A glycine, the one residue with no side chain, lies near the end of a helix at this site, among helical leucines and next to a short polar loop. The target is a DNA-binding MarR family transcriptional regulator from Pseudorhizobium flavum, possibly a single domain of it, and the binder is a 117-residue nanobody. All structures and outcomes here are computed predictions, untested by experiment.

Target sequence: MPDDVRISGPVMLVLSALGATRNGICGNEILLTTGLDSGSLDPVLTQLERDGWVESDWEDIDPSELERPKRRLYALSDLGRSKTEQLLANLFQFAG

Starting nanobody: EVQLVESGGGLVQPGGSLRLSCVGSGRVSRILIVGWYRQAPGQEPEFLARILIIGTTLYADSVKGRFTISRDLAKSTVYLQMDYLKPEDTAVYYCNAAILGDDDGAWGQGTQVTVSS

The predicted pose of the binder on its target:
Amino acid sequence: MPDDVRISGPVMLVLSALGATRNGICGNEILLTTGLDSGSLDPVLTQLERDGWVESDWEDIDPSELERPKRRLYALSDLGRSKTEQLLANLFQFAG
Amino acid sequence: EVQLVESGGGLVQPGGSLRLSCVGSGRVSRILIVGWYRQAPGQEPEFLARILIIGTTLYADSVKGRFTISRDLAKSTVYLQMDYLKPEDTAVYYCNAAILGDDDGAWGQGTQVTVSS
């Protein structure tokens, strides 16, 4: 089994942004949602992808029809979604 | 199966304050982000503020410095404190929750805020 992802504030921010949609979103959209800078985001995405919590792929669109470069899109994997749900349950348990 | 209910709206004079509440029920442990939006008649909805469940906030430039979003996890409630209200703040205010695994999320029914002399 791979080691568990170390859970930090930046990791929770990225998971929240990715978990809010099933569609892939690009790195700039993650930055906007989380308020992180790119130096904080890149290591988190790299580690999450290595641990299988995040998947990424290029936009599936014809480059001749784009007015811009293809973007790399990121999304939670099934494993990442399950892990995020567990983290949220643990984080927000209270004597209620 | 998350439900949201807004409250705290009403009539207030210019320069006044209101505190809106958004109370969640159901599977609230799946909520990732709660946001406040408003919509005046004939206009598109406007984003105001959001809070991630871990506490990080973001504000629209139009309300920064006047509105404050906060939360009370024990009560499953998110607040919007609105200060220095202006007539242009008149709208129906909605809260929204982004929910893990649910692309539609949840919306409240809205609460009317009217700023008038």

Numbering runs sequentially along each chain and follows no antibody scheme. Each variant is compared with the parent sequence, meaning the best design so far. The starting nanobody has no reliably modelled position on the target, so its contacts are unknown.

## Variant 1: S29T+L32F

Both substitutions enlarge CDR1 residues, Ser29 and Leu32, whose partners are undefined. Relative to the parent sequence, the pair is predicted to weaken the association. The variant also lacks a dependable pose, and neither substitution can be singled out.

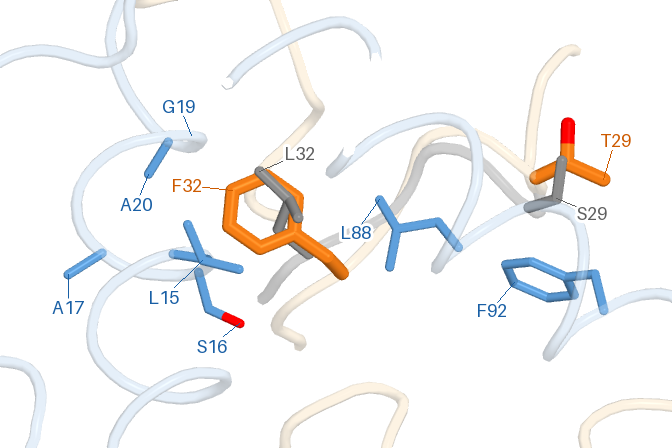
S29T+L32F near target Ser16, Gly19, Leu88 and Phe92, with old side chains gray, new ones orange and target residues blue. Only one of the repeated predictions is pictured each time, with dashes for its possible hydrogen bonds; the discussion ignores those that don't recur across predictions.

## Variant 2: V28I

Val28 in CDR1, with no known contacts, gains a carbon. Predicted engagement with the target remains about steady. Ile28 rests against target Phe92, but this hydrophobic contact brings no clear benefit and the substitution is not kept.

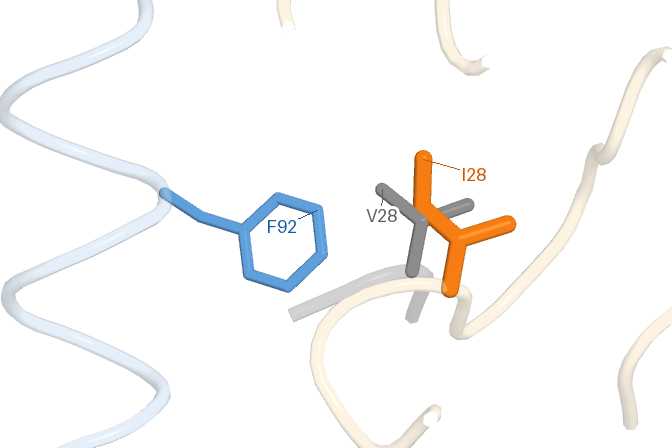
V28I beside target Phe92.

## Variant 3: L100T

Leu100 in CDR3, also without assigned partners, becomes a shorter, more polar threonine. Predicted binding diminishes. The complex stays unresolved, so a need for leucine's hydrophobic reach is only a guess at this point.

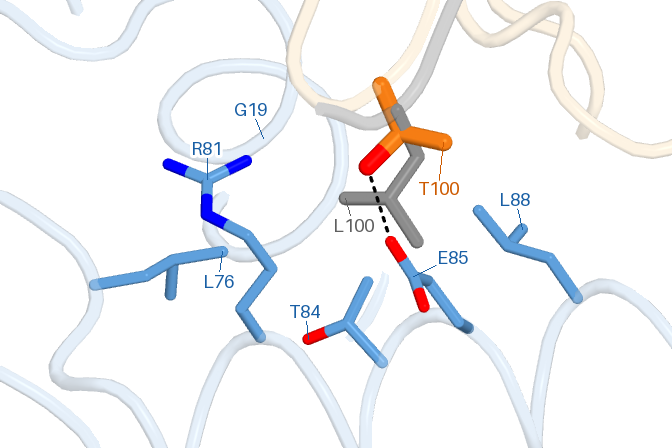
L100T near target Gly19, Thr84, Glu85 and Leu88.

## Variant 4: I99T

Threonine replaces CDR3 Ile99, whose contacts are unknown, keeping the branched shape while adding a hydroxyl. Predicted affinity is similar to that of the parent sequence. Thr99 only grazes target Gly19 and Ala20, which suggests a peripheral position, and it is not carried forward.

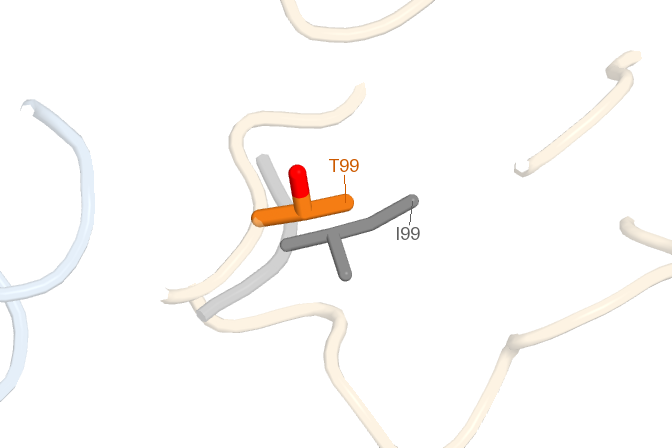
I99T, with no target residue close enough to be drawn.

## Variant 5: T56I

Thr56 in CDR2 has no defined partner and becomes a nonpolar isoleucine. This leaves the predicted association essentially unaltered. No convincing pose emerges to interpret, and Thr56 stays.

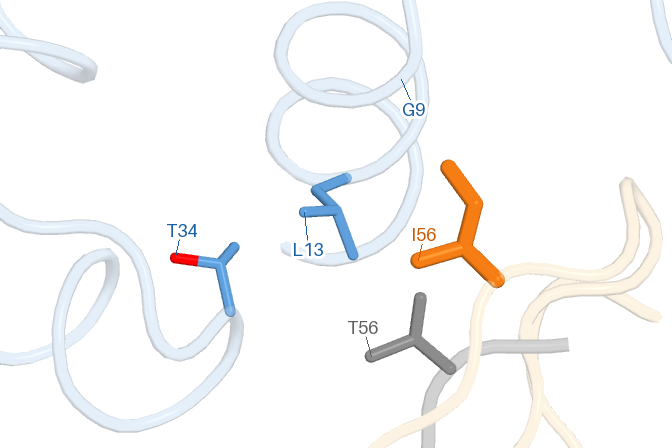
T56I near target Gly9, Leu13 and Thr34.

## Variant 6: L32S

The binder's Leu32, its contacts still undefined, becomes a small, polar serine. Engagement with the target likely fades in the model. The placement remains uncertain, though the result hints that this position needs leucine's size or nonpolar character.

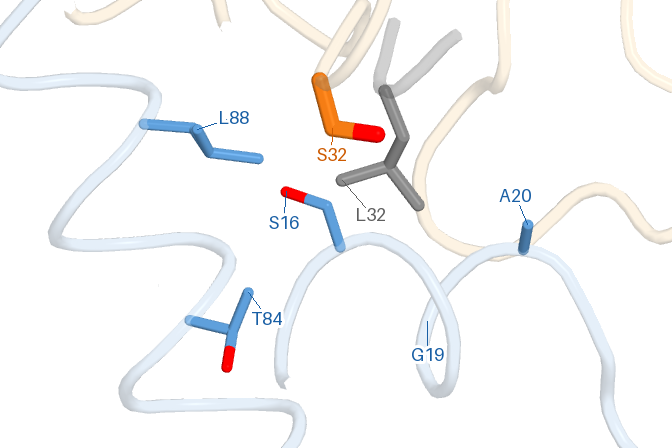
L32S near target Ser16, Gly19, Ala20 and Leu88.

## Variant 7: L32E

The same CDR1 leucine gives way to a negatively charged glutamate. Predicted binding is diminished, again without a reliable pose. Serine, glutamate and phenylalanine (the last alongside S29T) all fare worse, suggesting a preference for a medium-sized aliphatic side chain.

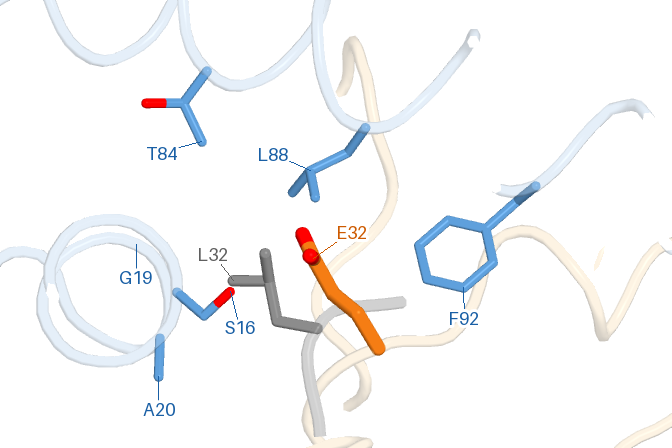
L32E near target Ser16, Gly19, Ala20 and Leu88.

## Variant 8: L100Y

A bulky tyrosine replaces CDR3 Leu100, which has no established contacts yet. Predicted affinity is lower than for the parent sequence. There is no trustworthy complex to explain why, but both a smaller and a larger residue now fall short of leucine.

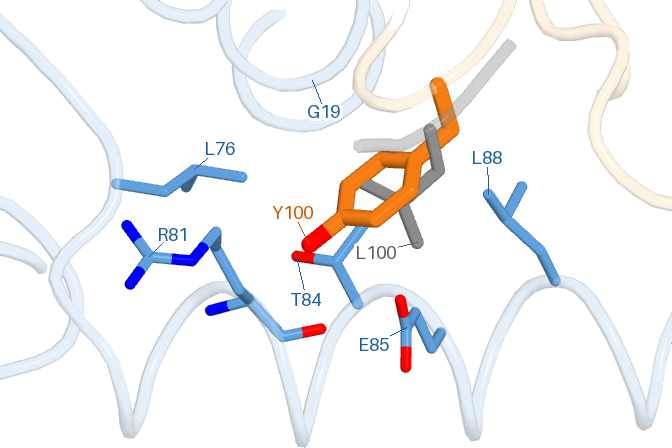
L100Y near target Gly19, Arg81, Glu85 and Leu88.

## Variant 9: I53V+G101N

Ile53 in CDR2 loses a carbon and Gly101 in CDR3 gains an amide side chain; neither has known partners. Together they strengthen the predicted association, and this variant becomes the parent sequence.

The nanobody now has a defined pose. Val53 lies against target Leu88 and Leu91. Asn101 pairs backbone to backbone with target Gly19, donates or accepts another backbone hydrogen bond with Arg22, and hydrogen-bonds to Arg81. A hydrophobic fit in one loop and polar anchoring in another plausibly settle the orientation, but their shares cannot be separated.

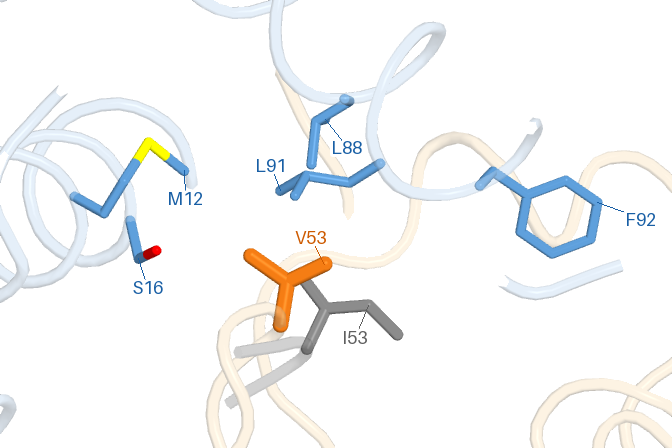
I53V near target Met12, Leu88, Leu91 and Phe92.

## Variant 10: R50M+L100Q

Arg50 in CDR2, which just brushes target Leu32 and Thr33, becomes methionine. Leu100, which sits against target Gly19, Glu85 and Leu88, becomes glutamine. Predicted engagement fades sharply, and the pose is no longer reliable. A polar amide probably suits leucine's niche poorly, although losing the arginine could matter as much.

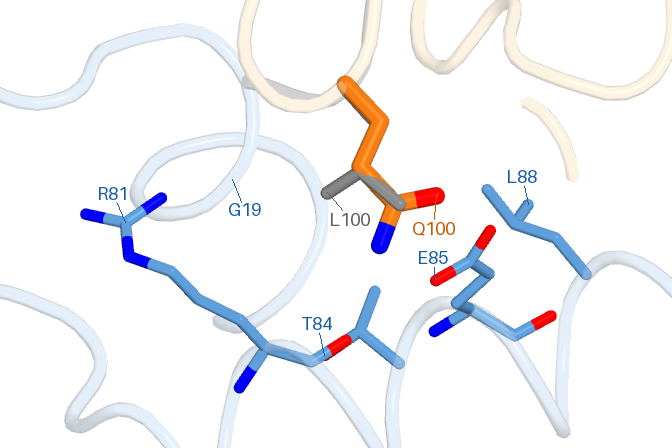
L100Q, with the variant laid onto the earlier design's pose, near target Gly19, Glu85 and Leu88.

## Variant 11: L32A+D103G

The binder's Leu32 nestles against target Ser16, Gly19, Ala20 and Leu88. Asp103 in CDR3 contacts target Thr21 and hydrogen-bonds to it and to the backbone of Arg22. With both trimmed, predicted binding is greatly diminished and the placement becomes uncertain.

Small residues on the target helix leave room that leucine can fill and alanine presumably cannot, while glycine lacks aspartate's hydrogen-bonding carboxylate. Either loss, or both, could be responsible.

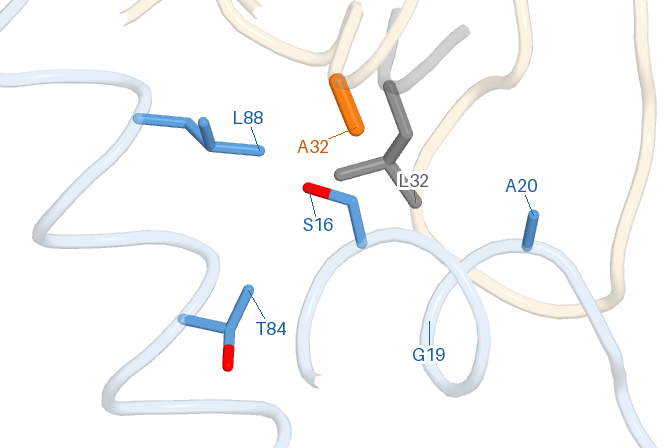
L32A near target Ser16, Gly19, Ala20 and Leu88.

## Variant 12: R30G

Glycine replaces CDR1 Arg30, which forms a salt bridge with target Glu85. Predicted affinity is lower than for the parent sequence. Gly30 makes only glancing contact with target Leu88, and the binder's Leu58 loses its packing against target Thr34. The charge pair probably helps hold the orientation, though added loop flexibility may also contribute to the drop.

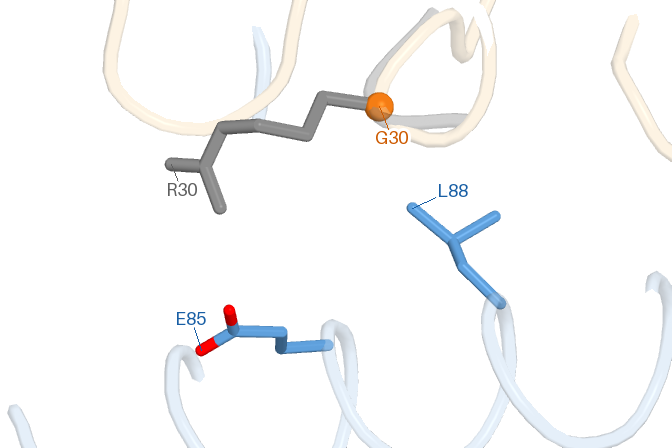
R30G near target Glu85 and Leu88.

## Variant 13: R50V

Arg50, in light contact with target Leu32 and Thr33, becomes a short, nonpolar valine. The predicted association weakens greatly, and no dependable pose remains. Such slight contacts do not explain so large a loss. Arginine's length or polar tip may matter, which would also fit the earlier variant containing R50M.

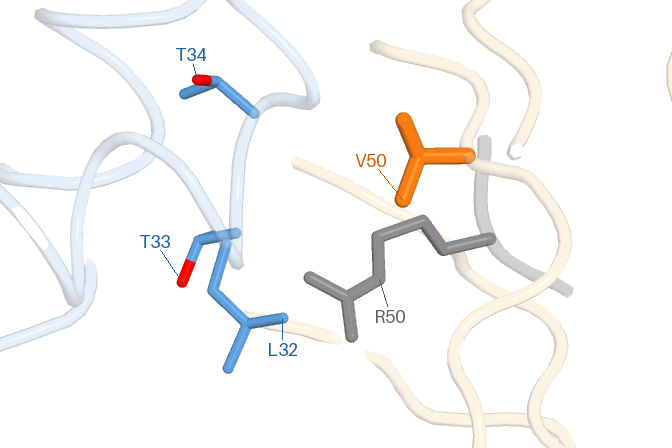
R50V near target Leu32, Thr33 and Thr34.

## Variant 14: L58V

Leu58 in CDR2, lying against target Thr34 and Gly35, is shortened to valine. Predicted engagement intensifies greatly, making this the new parent sequence. Val58 keeps the Thr34 contact but not the one with Gly35. Meanwhile the binder's Arg50 settles against target Thr33, and its Leu52 against Thr34. The smaller side chain seems to let its neighbours sit closer to this helix end.

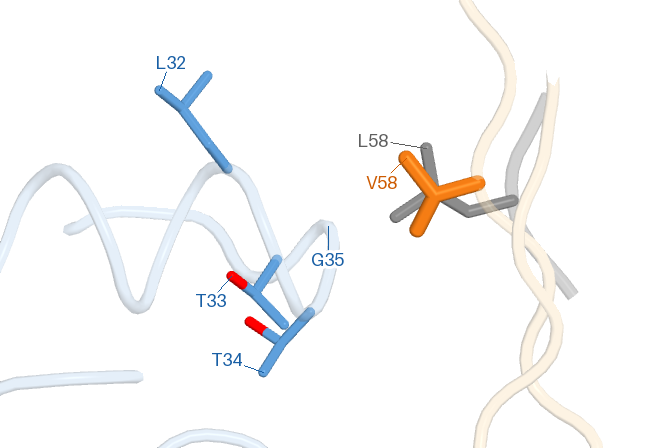
L58V near target Thr33, Thr34 and Gly35.

## Variant 15: L100Y

Tyrosine is tried at position 100 of the current parent sequence, where leucine touches target Gly19, Thr84, Glu85 and Leu88. Predicted binding is sharply diminished.

Tyr100 hydrogen-bonds to Glu85 and retains the other contacts except Thr84, and the binder's Asn101 gains packing against target Arg22. However, the Arg30 salt bridge to Glu85 disappears, as does the contact between Val53 and target Leu88. The ring appears too large for this spot, gaining a hydrogen bond at its neighbours' expense.

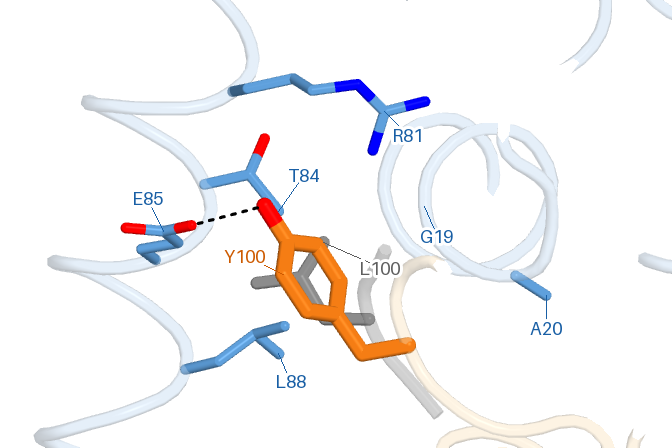
L100Y near target Gly19, Thr84, Glu85 and Leu88.

## Variant 16: V53S+N101I

Val53, set against target Leu88, Leu91 and Phe92, becomes serine. Asn101, hydrogen-bonded to target Gly19, Arg22 and Arg81, becomes isoleucine. Predicted affinity is far lower, with no reliable pose. Each substitution looks mismatched, one offering a hydroxyl to a hydrophobic patch and the other a hydrocarbon to polar partners, but neither is tested alone.

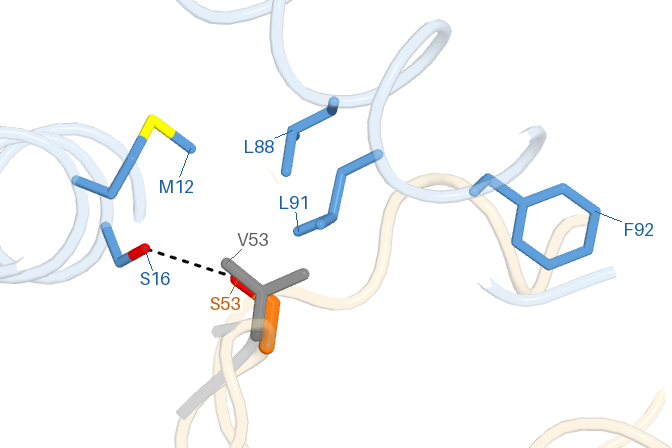
V53S near target Leu88, Leu91 and Phe92.

## Variant 17: N101F+D102F

Phenylalanines replace Asn101, with its bonds to target Gly19, Arg22 and Arg81, and Asp102, which only skims target Ala20. Relative to the parent sequence, the predicted association weakens.

Phe101 keeps the backbone bond to Gly19 and packs against target Gly19, Leu76, Arg81, Thr84 and Glu85, but forms no hydrogen bond with either arginine. Phe102 merely grazes Ala20 and Thr21. In CDR2, Leu52, Val53 and Ile54 lose contact with target Leu13, Leu88 and Gly9, respectively. The added bulk in CDR3 may shift the nanobody enough to loosen CDR2.

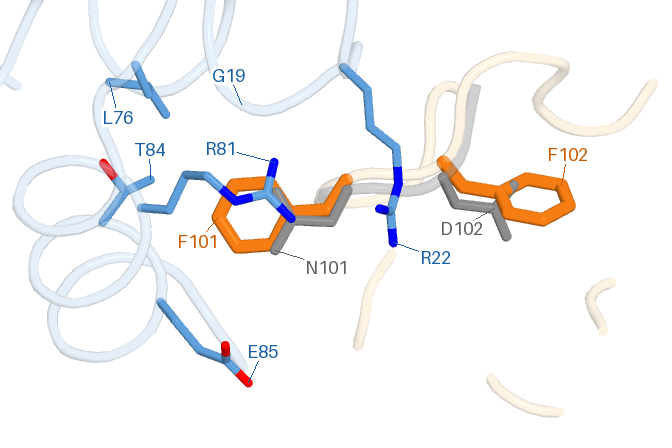
N101F+D102F near target Gly19, Arg22, Arg81 and Glu85.

## Variant 18: R50M+N101Y

Arg50, which now hydrogen-bonds to the backbone of target Leu32 and lies against Thr33, becomes methionine. Asn101, bonded to target Gly19, Arg22 and Arg81, becomes tyrosine. Predicted engagement fades markedly and the pose is lost. Methionine cannot supply arginine's hydrogen bond, and tyrosine may crowd the space around position 101, but the two effects cannot be disentangled.

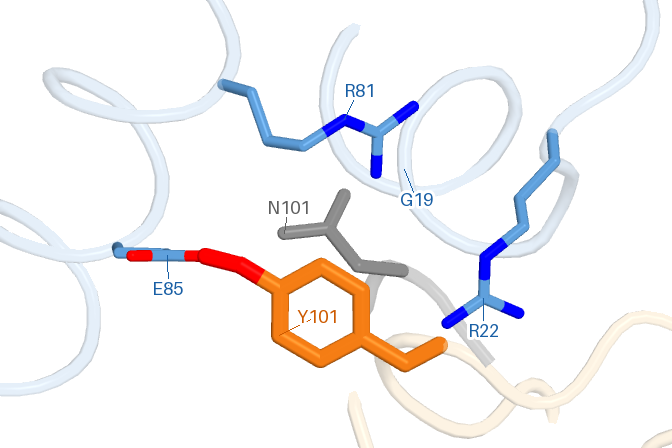
N101Y near target Gly19, Arg22, Arg81 and Glu85.

## Variant 19: L52F

Phenylalanine replaces CDR2 Leu52, which rests on target Leu13 and Thr34. Predicted binding is enhanced, and the substitution is kept. Phe52 retains those contacts and extends to target Ser16 and Thr33, although the binder's Asp103 loses its packing against target Arg22. The ring probably fills spare room between the two target helices.

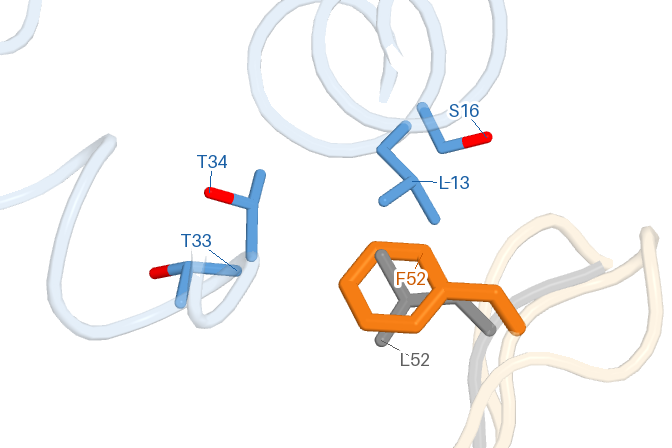
L52F near target Leu13, Ser16, Thr33 and Thr34.

## What the predictions favor

The best design overall carries L52F+I53V+L58V+G101N. It is predicted to bind far better than the starting nanobody, and its interface is modelled with confidence.

Final nanobody: EVQLVESGGGLVQPGGSLRLSCVGSGRVSRILIVGWYRQAPGQEPEFLARIFVIGTTVYADSVKGRFTISRDLAKSTVYLQMDYLKPEDTAVYYCNAAILNDDDGAWGQGTQVTVSS

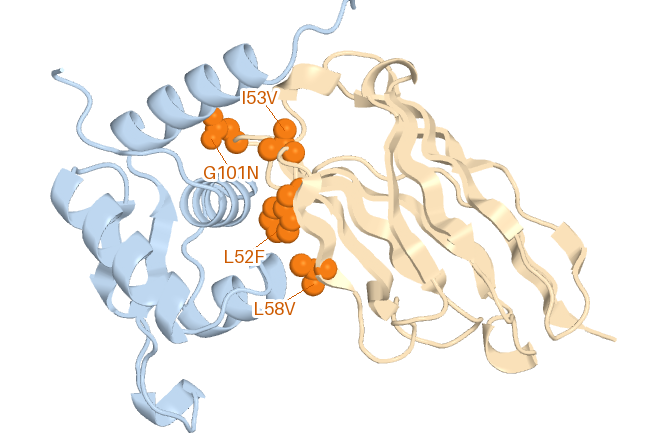
The whole final complex, with the target pale blue, the binder pale orange and side chains that differ from the start as orange spheres.

The predictions favor a hydrophobic centre with carefully sized side chains. Leucine suits binder positions 32 and 100, on either of which every replacement tried fares worse; both touch target Gly19 and Leu88. A compact valine at 53 fits against target Leu88, Leu91 and Phe92. An aromatic ring helps at 52, spanning target Leu13, Ser16, Thr33 and Thr34, while at 58 valine is strongly preferred to leucine. The binder's Ser29, Ile33, Ile54 and Thr56 complete the packing, though their individual worth is not established.

Around this centre, the models favor specific polar partners. Binder Arg30 pairs with target Glu85, and Arg50 hydrogen-bonds to the backbone of target Leu32 and Thr33. Asn101 bonds to target Gly19 and Arg81, and Asp103 to Thr21 and the Arg22 backbone. Support for the arginines comes from single substitutions, whereas Asn101 and Asp103 are only changed in combination.

The predictions argue against polar or undersized residues in the hydrophobic centre, against removing either arginine, and against aromatic bulk at binder positions 100 to 102. On this target, a larger side chain appears to help only where it leaves the neighbouring interactions largely in place.